# Nanobody variants against an InsJ-like helix-turn-helix protein

Target sequence: MPIALRTDFDADSCRAAARRSKDGPQARRLLALAAIYEGSSRGEAARIGGVTIQIVRDWVVKFNAQGPDGLMCVAAVPNWRRRDCI

Starting nanobody (VHH): EVQLVESGGGVVQPGRSLRLSCAASGFTISKHIVHWVRQAPGKGLEWIGNIGTGGDTDYNPSLKSLVTISRDDSTNTLYLQMNSLRAEDTAIYYCARSPPGYYYEDYLHDIDSWGKGTLVTVSS

Structure prediction before any mutation:
């Protein structure tokens, strides 16, 4: 079953949120989702995000649940175990 | 009315190249994800690849070196270039589309429109 992106956002609103974001990883993730809204392949979304298609899937799930806030990098990550915040 | 009409199929010798066309009507081809899919005699559907709205392509890894998908937005037409054809490439070739705004886990199950297909026979 495909995962529909939430209908209260679209590519333009994701790009606008990316431009306002003070969190680099959040901005990149929003640009990857904007591509999916517009019909880019999951492979292209992964290339935009610099990650695997599985990680893009995780971003879609988090974004549907929490909007742009679900894509934020966790603040104050003092150790290497949180370096997957890219 | 949404239509996808494939053409360019026929009998070709092994080692030759062939370009298939898919004329789209009833929608703008650059506003959807569009695919090529094939079905060999007695086999299931095999996804070949797609082209997204922005022109990005994605391919079945097993076919990636043999095929190229392109699109001409001015004629609303999708193309499949196949090189170094082999007998196992004998199949009915379909174009198909999927709507944007979804993360697709499996394109074959999520196609909303299919063409009628064009037969390619690779025979010596």
């Amino acid at each position: 079953m495909p995962i529909a992106l939430r209908t209260d956002f679209d590519a333009d609103s994701c790009r606008a949120a990316a431009r306002r974001s003070k969190d680099g990883p959040q901005a990149r993730r929003l640009l990857a989702l904007a591509a999916i809204y517009e019909g880019s392949s999951r492979g292209e979304a992964a290339r935009i995000g610099g990650v695997t298609i599985q990680i893009v899937r995780d971003w879609v799930v988090k974004f549907n649940a929490q909007g742009p806030d679900g894509l934020m990098c966790v603040a104050a990550v003092p150790n290497w175990r949180r370096r997957d915040c890219i | 009315e949404v239509q996808l009409v494939e053409s360019g199929g026929g009998v070709v010798q092994p080692g030759r190249s062939l370009r298939l066309s898919c004329a789209a009507s009833g929608f703008t081809i650059s506003k959807h994800i569009v695919h090529w899919v094939r079905q060999a005699p007695g086999k299931g559907l095999e996804w070949i690849g797609n082209i997204g709205t922005g022109g990005d392509t994605d391919y079945n890894p097993s076919l990636k070196s043999l095929v190229t998908i392109s699109r001409d937005d001015s004629t609303n037409t999708l193309y499949l270039q196949m090189n170094s054809l082999r007998a196992e490439d004998t199949a009915i070739y379909y174009c198909a589309r999927s709507p944007p705004g979804y993360y697709y886990e499996d394109y074959l199950h999520d196609i909303d429109s299919w063409g009628k297909g064009t037969l390619v026979t690779v025979s010596s």

The target is an insertion element IS150 protein InsJ-like helix-turn-helix domain-containing protein from Alphaproteobacteria. The site spans its N-terminal residues Met1 to Leu5, two helices joined by the Gly39 to Ser41 turn, and the helix bearing Ile53 to Val60. The binder's CDR1 and CDR2 meet the turn, while CDR3 reaches the N-terminus and target Arg42 and Arg57.

All structures and binding effects here are computed, not measured, and may be mistaken. Numbering is sequential along each chain, not by an antibody scheme. Each variant mutates the incumbent, the best binder so far.

## Variant 1

Does Ile33 to Leu, with His109 to Ala, sacrifice binding strength?

No, predicted strength improves, and this becomes the incumbent. In CDR1, leucine rests against target Ser41, where isoleucine met Gly39. Binder Thr57 and Asp58 gain hydrogen bonds to target Arg47 and Gly43, suggesting that CDR2 seats better. Position 109 in CDR3 makes no lasting contact either way, but either mutation could be responsible.

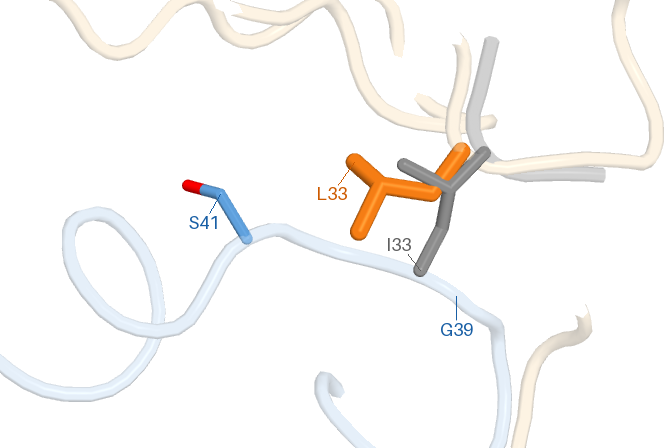
Ile33 to Leu near target Gly39 and Ser41, with the old side chain gray, the new orange and target residues blue. Only one of the repeated predictions is pictured each time, with dashes for its possible hydrogen bonds; the text follows the consensus of the predictions, so the two can differ.

## Variant 2

Is Leu33 to Thr, with Asp58 to Asn, a gain, a loss or neutral for binding?

A large predicted loss, with no reliable placement on the target. Leu33 and CDR2's Asp58 both lie against target Ser41 in the incumbent, and Asp58 hydrogen-bonds to the Gly43 backbone. Losing hydrophobic bulk, negative charge or both may unsettle this patch.

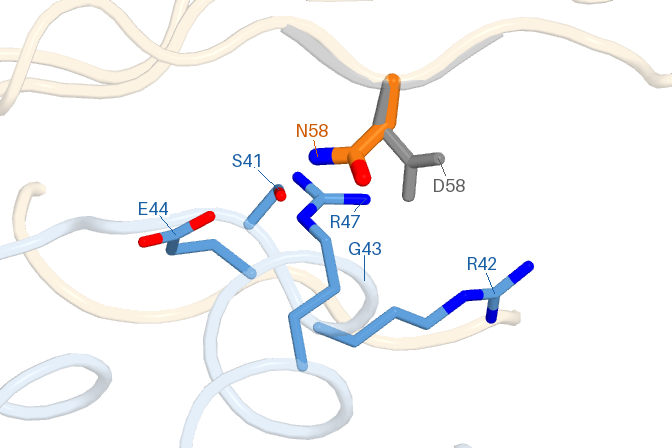
Asp58 to Asn, overlaid on the incumbent's pose, near target Ser41, Gly43 and Arg47.

## Variant 3

Is binding preserved, improved or reduced following Asp56 to Met and Tyr102 to Leu?

Reduced, by prediction. In CDR2, methionine lies along target Gly43, Glu44 and Arg47 but forfeits aspartate's hydrogen bonds to Ser41, a plausible cost. In CDR3, leucine keeps target Pro2 and Ala4 but loses Ile3. Binder Thr57 also releases target Arg47.

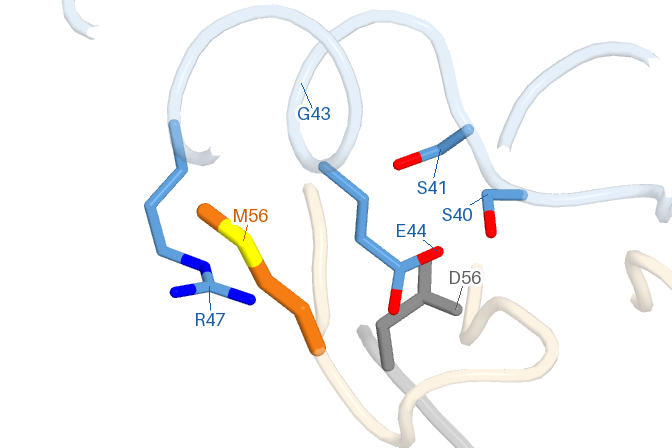
Asp56 to Met near target Ser41, Gly43, Glu44 and Arg47.

## Variant 4

What are Asp58 to Gly and Tyr103 to Arg likely to do to binding?

They are expected to diminish it greatly, and no dependable complex emerges. CDR3's Tyr103 nestles among target Ile3, Arg42, Val56, Arg57 and Val60, so arginine there would probably face repulsion. Glycine also removes the side chain at 58, beside target Ser41.

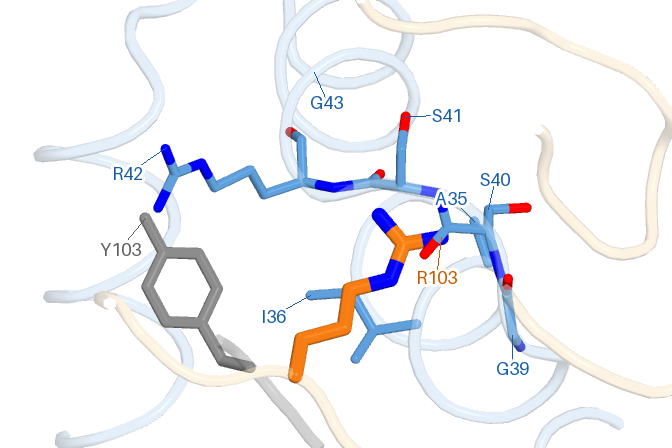
Tyr103 to Arg, overlaid on the incumbent's pose, with target Ile36, Ser41 and Arg42.

## Variant 5

Before Thr53 to Val and Tyr102 to Phe go on the order sheet, do they hurt binding?

No, they are predicted to be essentially neutral, and the incumbent stays. In CDR2, valine loses threonine's hydrogen bond to the target Glu38 backbone but touches Glu38 and Gly39. Phenylalanine covers target Pro2, Ile3 and Ala4 as tyrosine does. Neither hydroxyl appears essential.

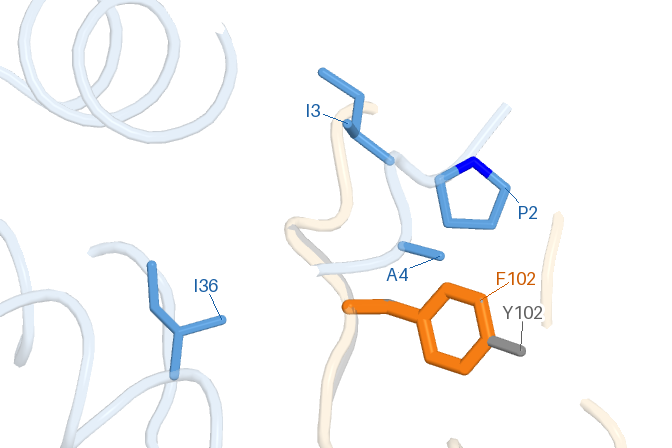
Tyr102 to Phe near target Pro2, Ile3 and Ala4.

## Variant 6

Do Glu105 to Tyr and Asp110 to Pro sacrifice binding strength?

Yes, predicted strength falls sharply, and the binder's position becomes uncertain. In CDR3, tyrosine cannot reproduce Glu105's salt bridge with target Arg57. Proline may also distort the loop where Asp110 meets target Pro2.

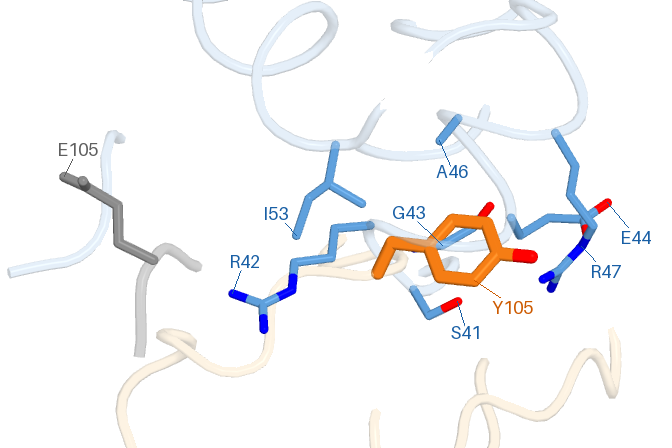
Glu105 to Tyr, overlaid on the incumbent's pose, with target Arg42, Arg47 and Ile53.

## Variant 7

Does Leu33 to Tyr, with Asp56 to Ile, count as gain, loss or neutral?

A large computed loss, without a trustworthy binding geometry. Tyrosine may be too bulky for leucine's place beside target Ser41, and isoleucine's side chain cannot supply aspartate's hydrogen bonds to that same serine.

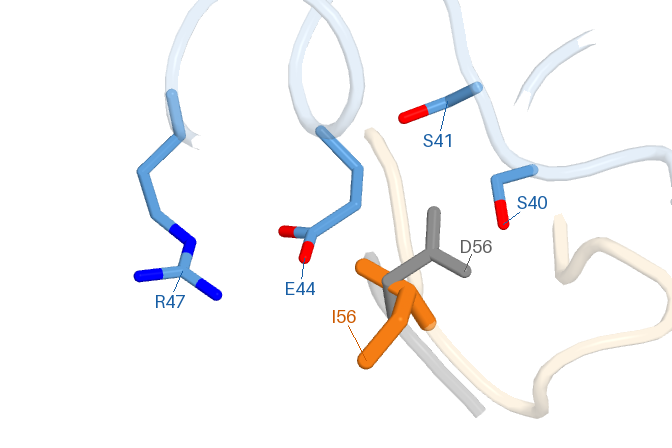
Asp56 to Ile with target Ser40, Ser41, Glu44 and Arg47.

## Variant 8

After Gly101 to Leu and Tyr107 to Asp, is binding preserved, improved or reduced?

Greatly reduced in the prediction, which finds no convincing fit. In CDR3, Gly101 makes backbone hydrogen bonds with target Leu5 and Ile36, a close approach that leucine might obstruct. Tyr107 leans on target Arg42 and hydrogen-bonds to its backbone; aspartate has a complementary charge but may lack the reach.

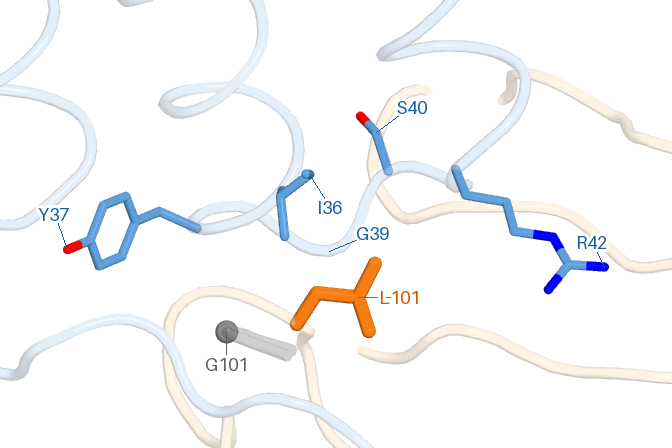
Gly101 to Leu, overlaid on the incumbent's pose, with target Ile36, Tyr37 and Gly39.

## Variant 9

How are Asp56 to Glu and Tyr107 to His likely to affect binding?

They are predicted to weaken it severely. Glutamate keeps the charge but loses target Ser40 and Ser41, touching only Glu44. Histidine merely grazes target Arg42, without tyrosine's hydrogen bond. Even these conservative swaps seem to upset a fit that depends on side-chain length.

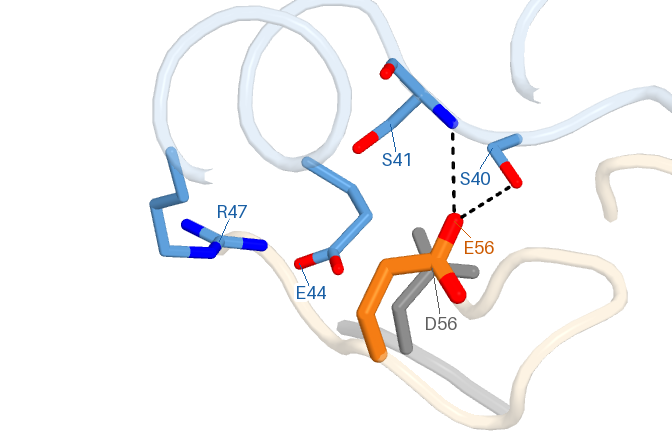
Asp56 to Glu near target Ser40, Ser41 and Glu44.

## Variant 10

Before I order Asn50 to Gln with Pro100 to Leu, does the pair hurt binding?

Yes, modelled binding suffers badly, with no clear docking arrangement. CDR2's Asn50 only brushes target Ser41, and CDR3's Pro100 only skims target Ile36 to Gly39, so direct contacts explain little. Crowding or altered loop shape is possible.

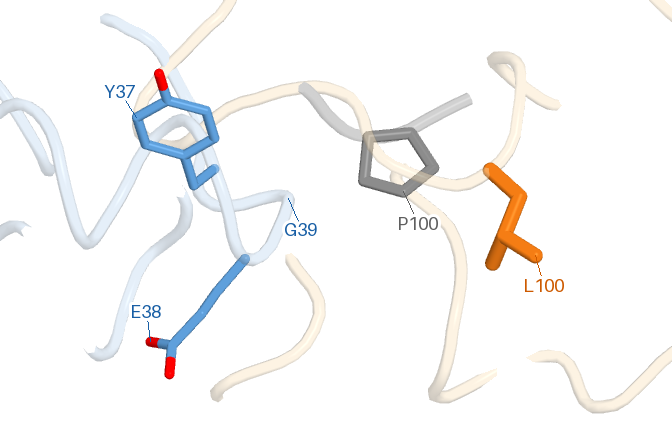
Pro100 to Leu, overlaid on the incumbent's pose, with target Tyr37, Glu38 and Gly39.

## Variant 11

Is binding strength sacrificed by Asp58 to Glu and Tyr107 to Lys?

Yes, heavily, according to the prediction. Glutamate trades contacts with target Ser41 and Gly43 for a salt bridge with Arg42, while lysine replaces tyrosine's grip on that arginine with a like charge. Binder Asp56 and Thr57 lose hydrogen bonds too, and the new bridge apparently cannot compensate.

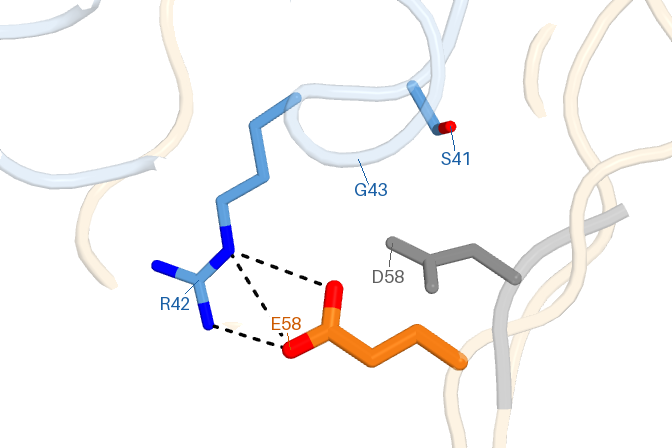
Asp58 to Glu near target Ser41, Arg42 and Gly43.

## Variant 12

Which label suits Tyr102 to Leu with Glu105 to Asp: gain, loss or neutral?

A predicted gain, and both mutations enter the incumbent. Leucine holds target Pro2 and Ala4 but not Ile3, and aspartate retains glutamate's salt bridge to target Arg57 and backbone hydrogen bond to Arg42. Binder Gly101 loses its bond to target Leu5. Smaller side chains may let CDR3 settle better, though these contacts do not explain the gain.

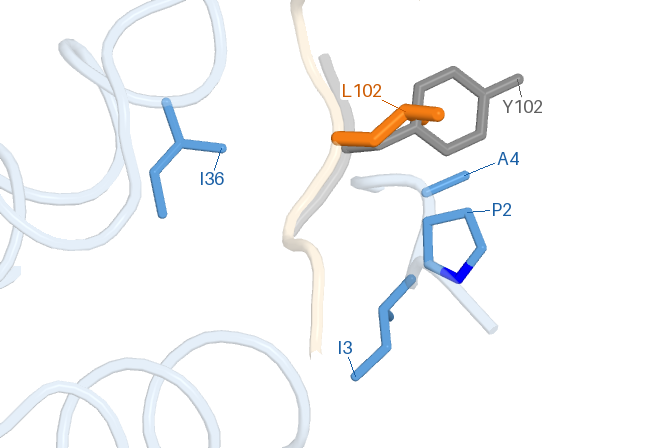
Tyr102 to Leu near target Pro2, Ile3 and Ala4.

## Variant 13

Do Val34 to Met and Leu102 to Tyr leave binding preserved, improved or reduced?

Reduced, as computed. Tyrosine regains target Ile3, and binder Gly101 again bonds to target Leu5, so extra contacts need not mean a better design. Position 34 in CDR1 has no persistent target contact either way; methionine might act through the nanobody's own packing.

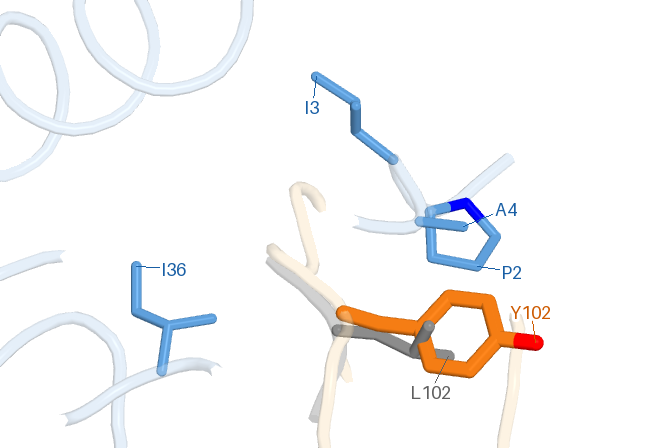
Leu102 to Tyr near target Pro2, Ile3 and Ala4.

## Variant 14

What is Asp56 to Glu, with Asp110 to Ala, likely to do to binding?

A steep decline is expected. Glutamate again loses the hydrogen bonds at target Ser40 and Ser41, and binder Thr53 and Thr57 lose backbone bonds to target Gly39 and Arg47. Alanine still touches target Pro2, so the visible damage lies mostly in CDR2, although either mutation may contribute.

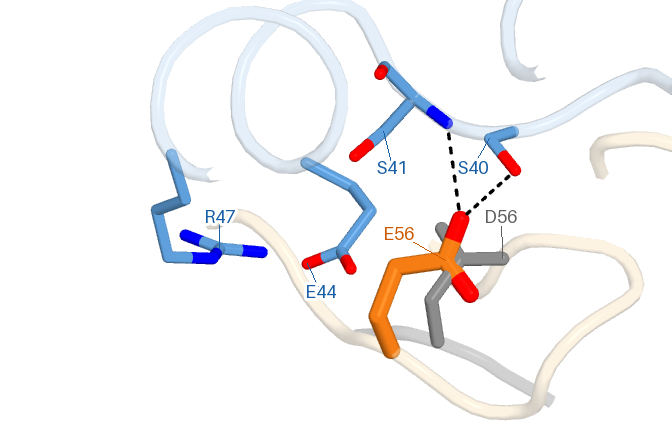
Asp56 to Glu near target Ser40, Ser41, Glu44 and Arg47.

## Variant 15

If I put Tyr103 to Trp and Asp110 to Ser on the order sheet, does binding suffer?

Yes, predicted binding suffers greatly. Tryptophan additionally reaches target Ile36 but lacks tyrosine's hydrogen bond to the Ile53 backbone, and serine scarcely reaches target Pro2. Binder Thr57 and Asp58 both release target Arg47, perhaps because the larger ring shifts the nanobody.

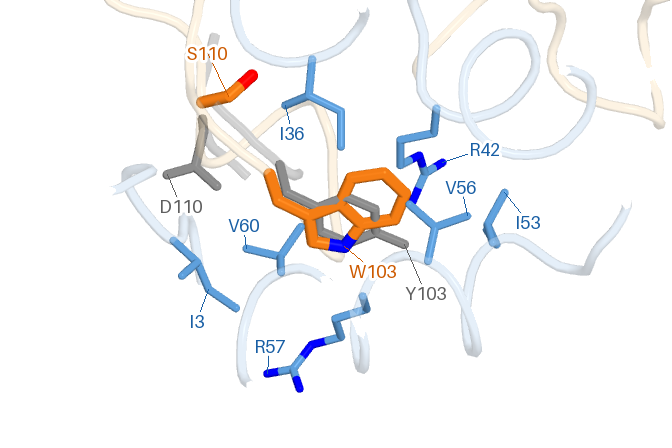
Tyr103 to Trp and Asp110 to Ser, with target Ile3, Ile36, Ile53 and Arg57.

## Variant 16

Does Leu33 to Tyr, with Asp58 to Ser, cost binding strength?

Yes, the predicted cost is large, and no credible bound structure remains. Tyrosine may again crowd target Ser41, while serine cannot form the salt bridge that the incumbent's Asp58 makes with target Arg47.

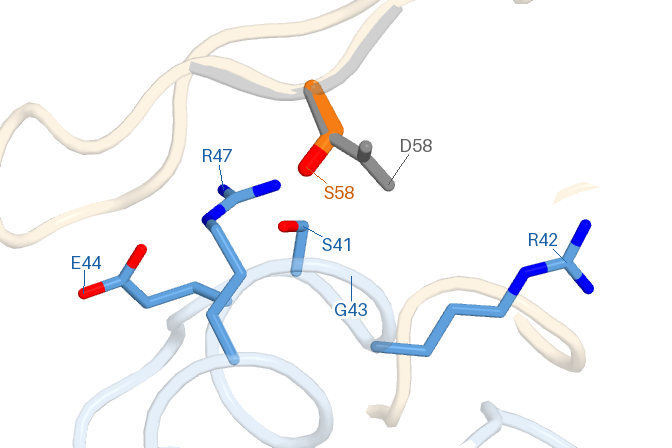
Asp58 to Ser, overlaid on the incumbent's pose, near target Ser41, Gly43 and Arg47.

## Variant 17

Is Asp105 to Glu, with Asp110 to Ala, a gain, a loss or neutral?

A large modelled loss. Glutamate keeps the contacts with target Arg42 and Arg57, and alanine keeps Pro2, so local contacts do not explain it. Farther away, binder Asp58 loses its salt bridge with target Arg47, which may contribute.

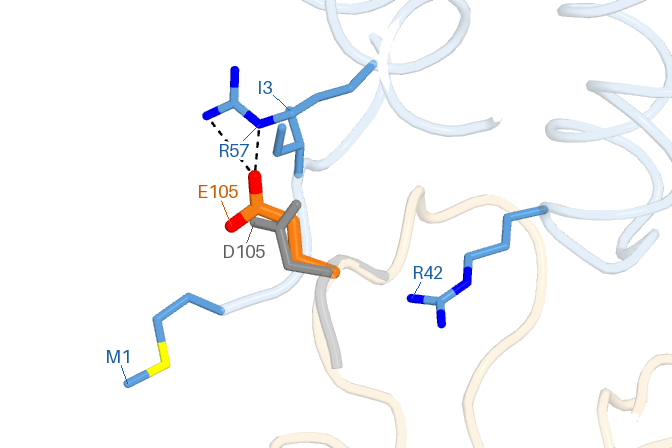
Asp105 to Glu near target Met1, Ile3, Arg42 and Arg57.

## Variant 18

Is binding preserved, improved or reduced with Tyr103 to Asp and Asp105 to Trp?

Predicted binding is sharply reduced, and the complex cannot be placed with confidence. Aspartate puts a charge where the ring meets hydrophobic target Ile3, Val56 and Val60, and tryptophan removes the acid paired with target Arg57. Either could be costly.

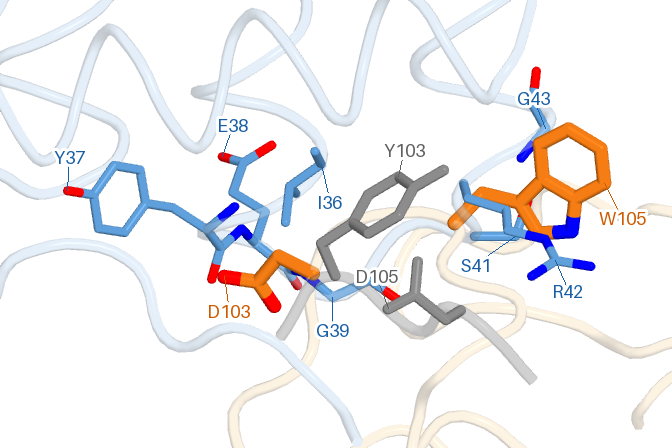
Tyr103 to Asp and Asp105 to Trp, overlaid on the incumbent's pose, with target Ile36, Tyr37 and Arg42.

## What does this target want from a binder?

The best design overall is variant 12: EVQLVESGGGVVQPGRSLRLSCAASGFTISKHLVHWVRQAPGKGLEWIGNIGTGGDTDYNPSLKSLVTISRDDSTNTLYLQMNSLRAEDTAIYYCARSPPGLYYDDYLADIDSWGKGTLVTVSS

It carries Ile33 to Leu, Tyr102 to Leu, Glu105 to Asp and His109 to Ala. It is predicted to bind far better than the start, with a confidently modelled interface.

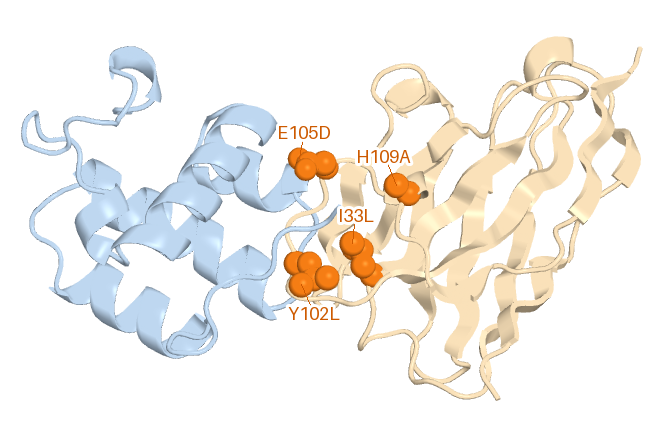
The final complex, with the target pale blue, the binder pale orange and side chains that differ from the start as orange spheres.

Because the mutations come in pairs, preferences at single positions are inferences. In CDR3, the predictions favor Tyr103 against the target's Ile3, Val56 and Val60, a short acid at 105 facing target Arg57, and Tyr107 along target Arg42. Leucine at 102 suits target Pro2 and Ala4, though aromatic rings fit too, and binder Pro100, Gly101 and Asp110 seem best retained.

Around the target's turn, the predictions favor leucine at 33 and aspartates at 56 and 58, with Asp56 hydrogen-bonding to target Ser40 and Ser41, and Asp58 pairing with target Arg47. They disfavor variants that lengthen or remove these acids, put a bulky ring at 33, replace Tyr103 or Tyr107, or bring positive charge beside the target's arginines.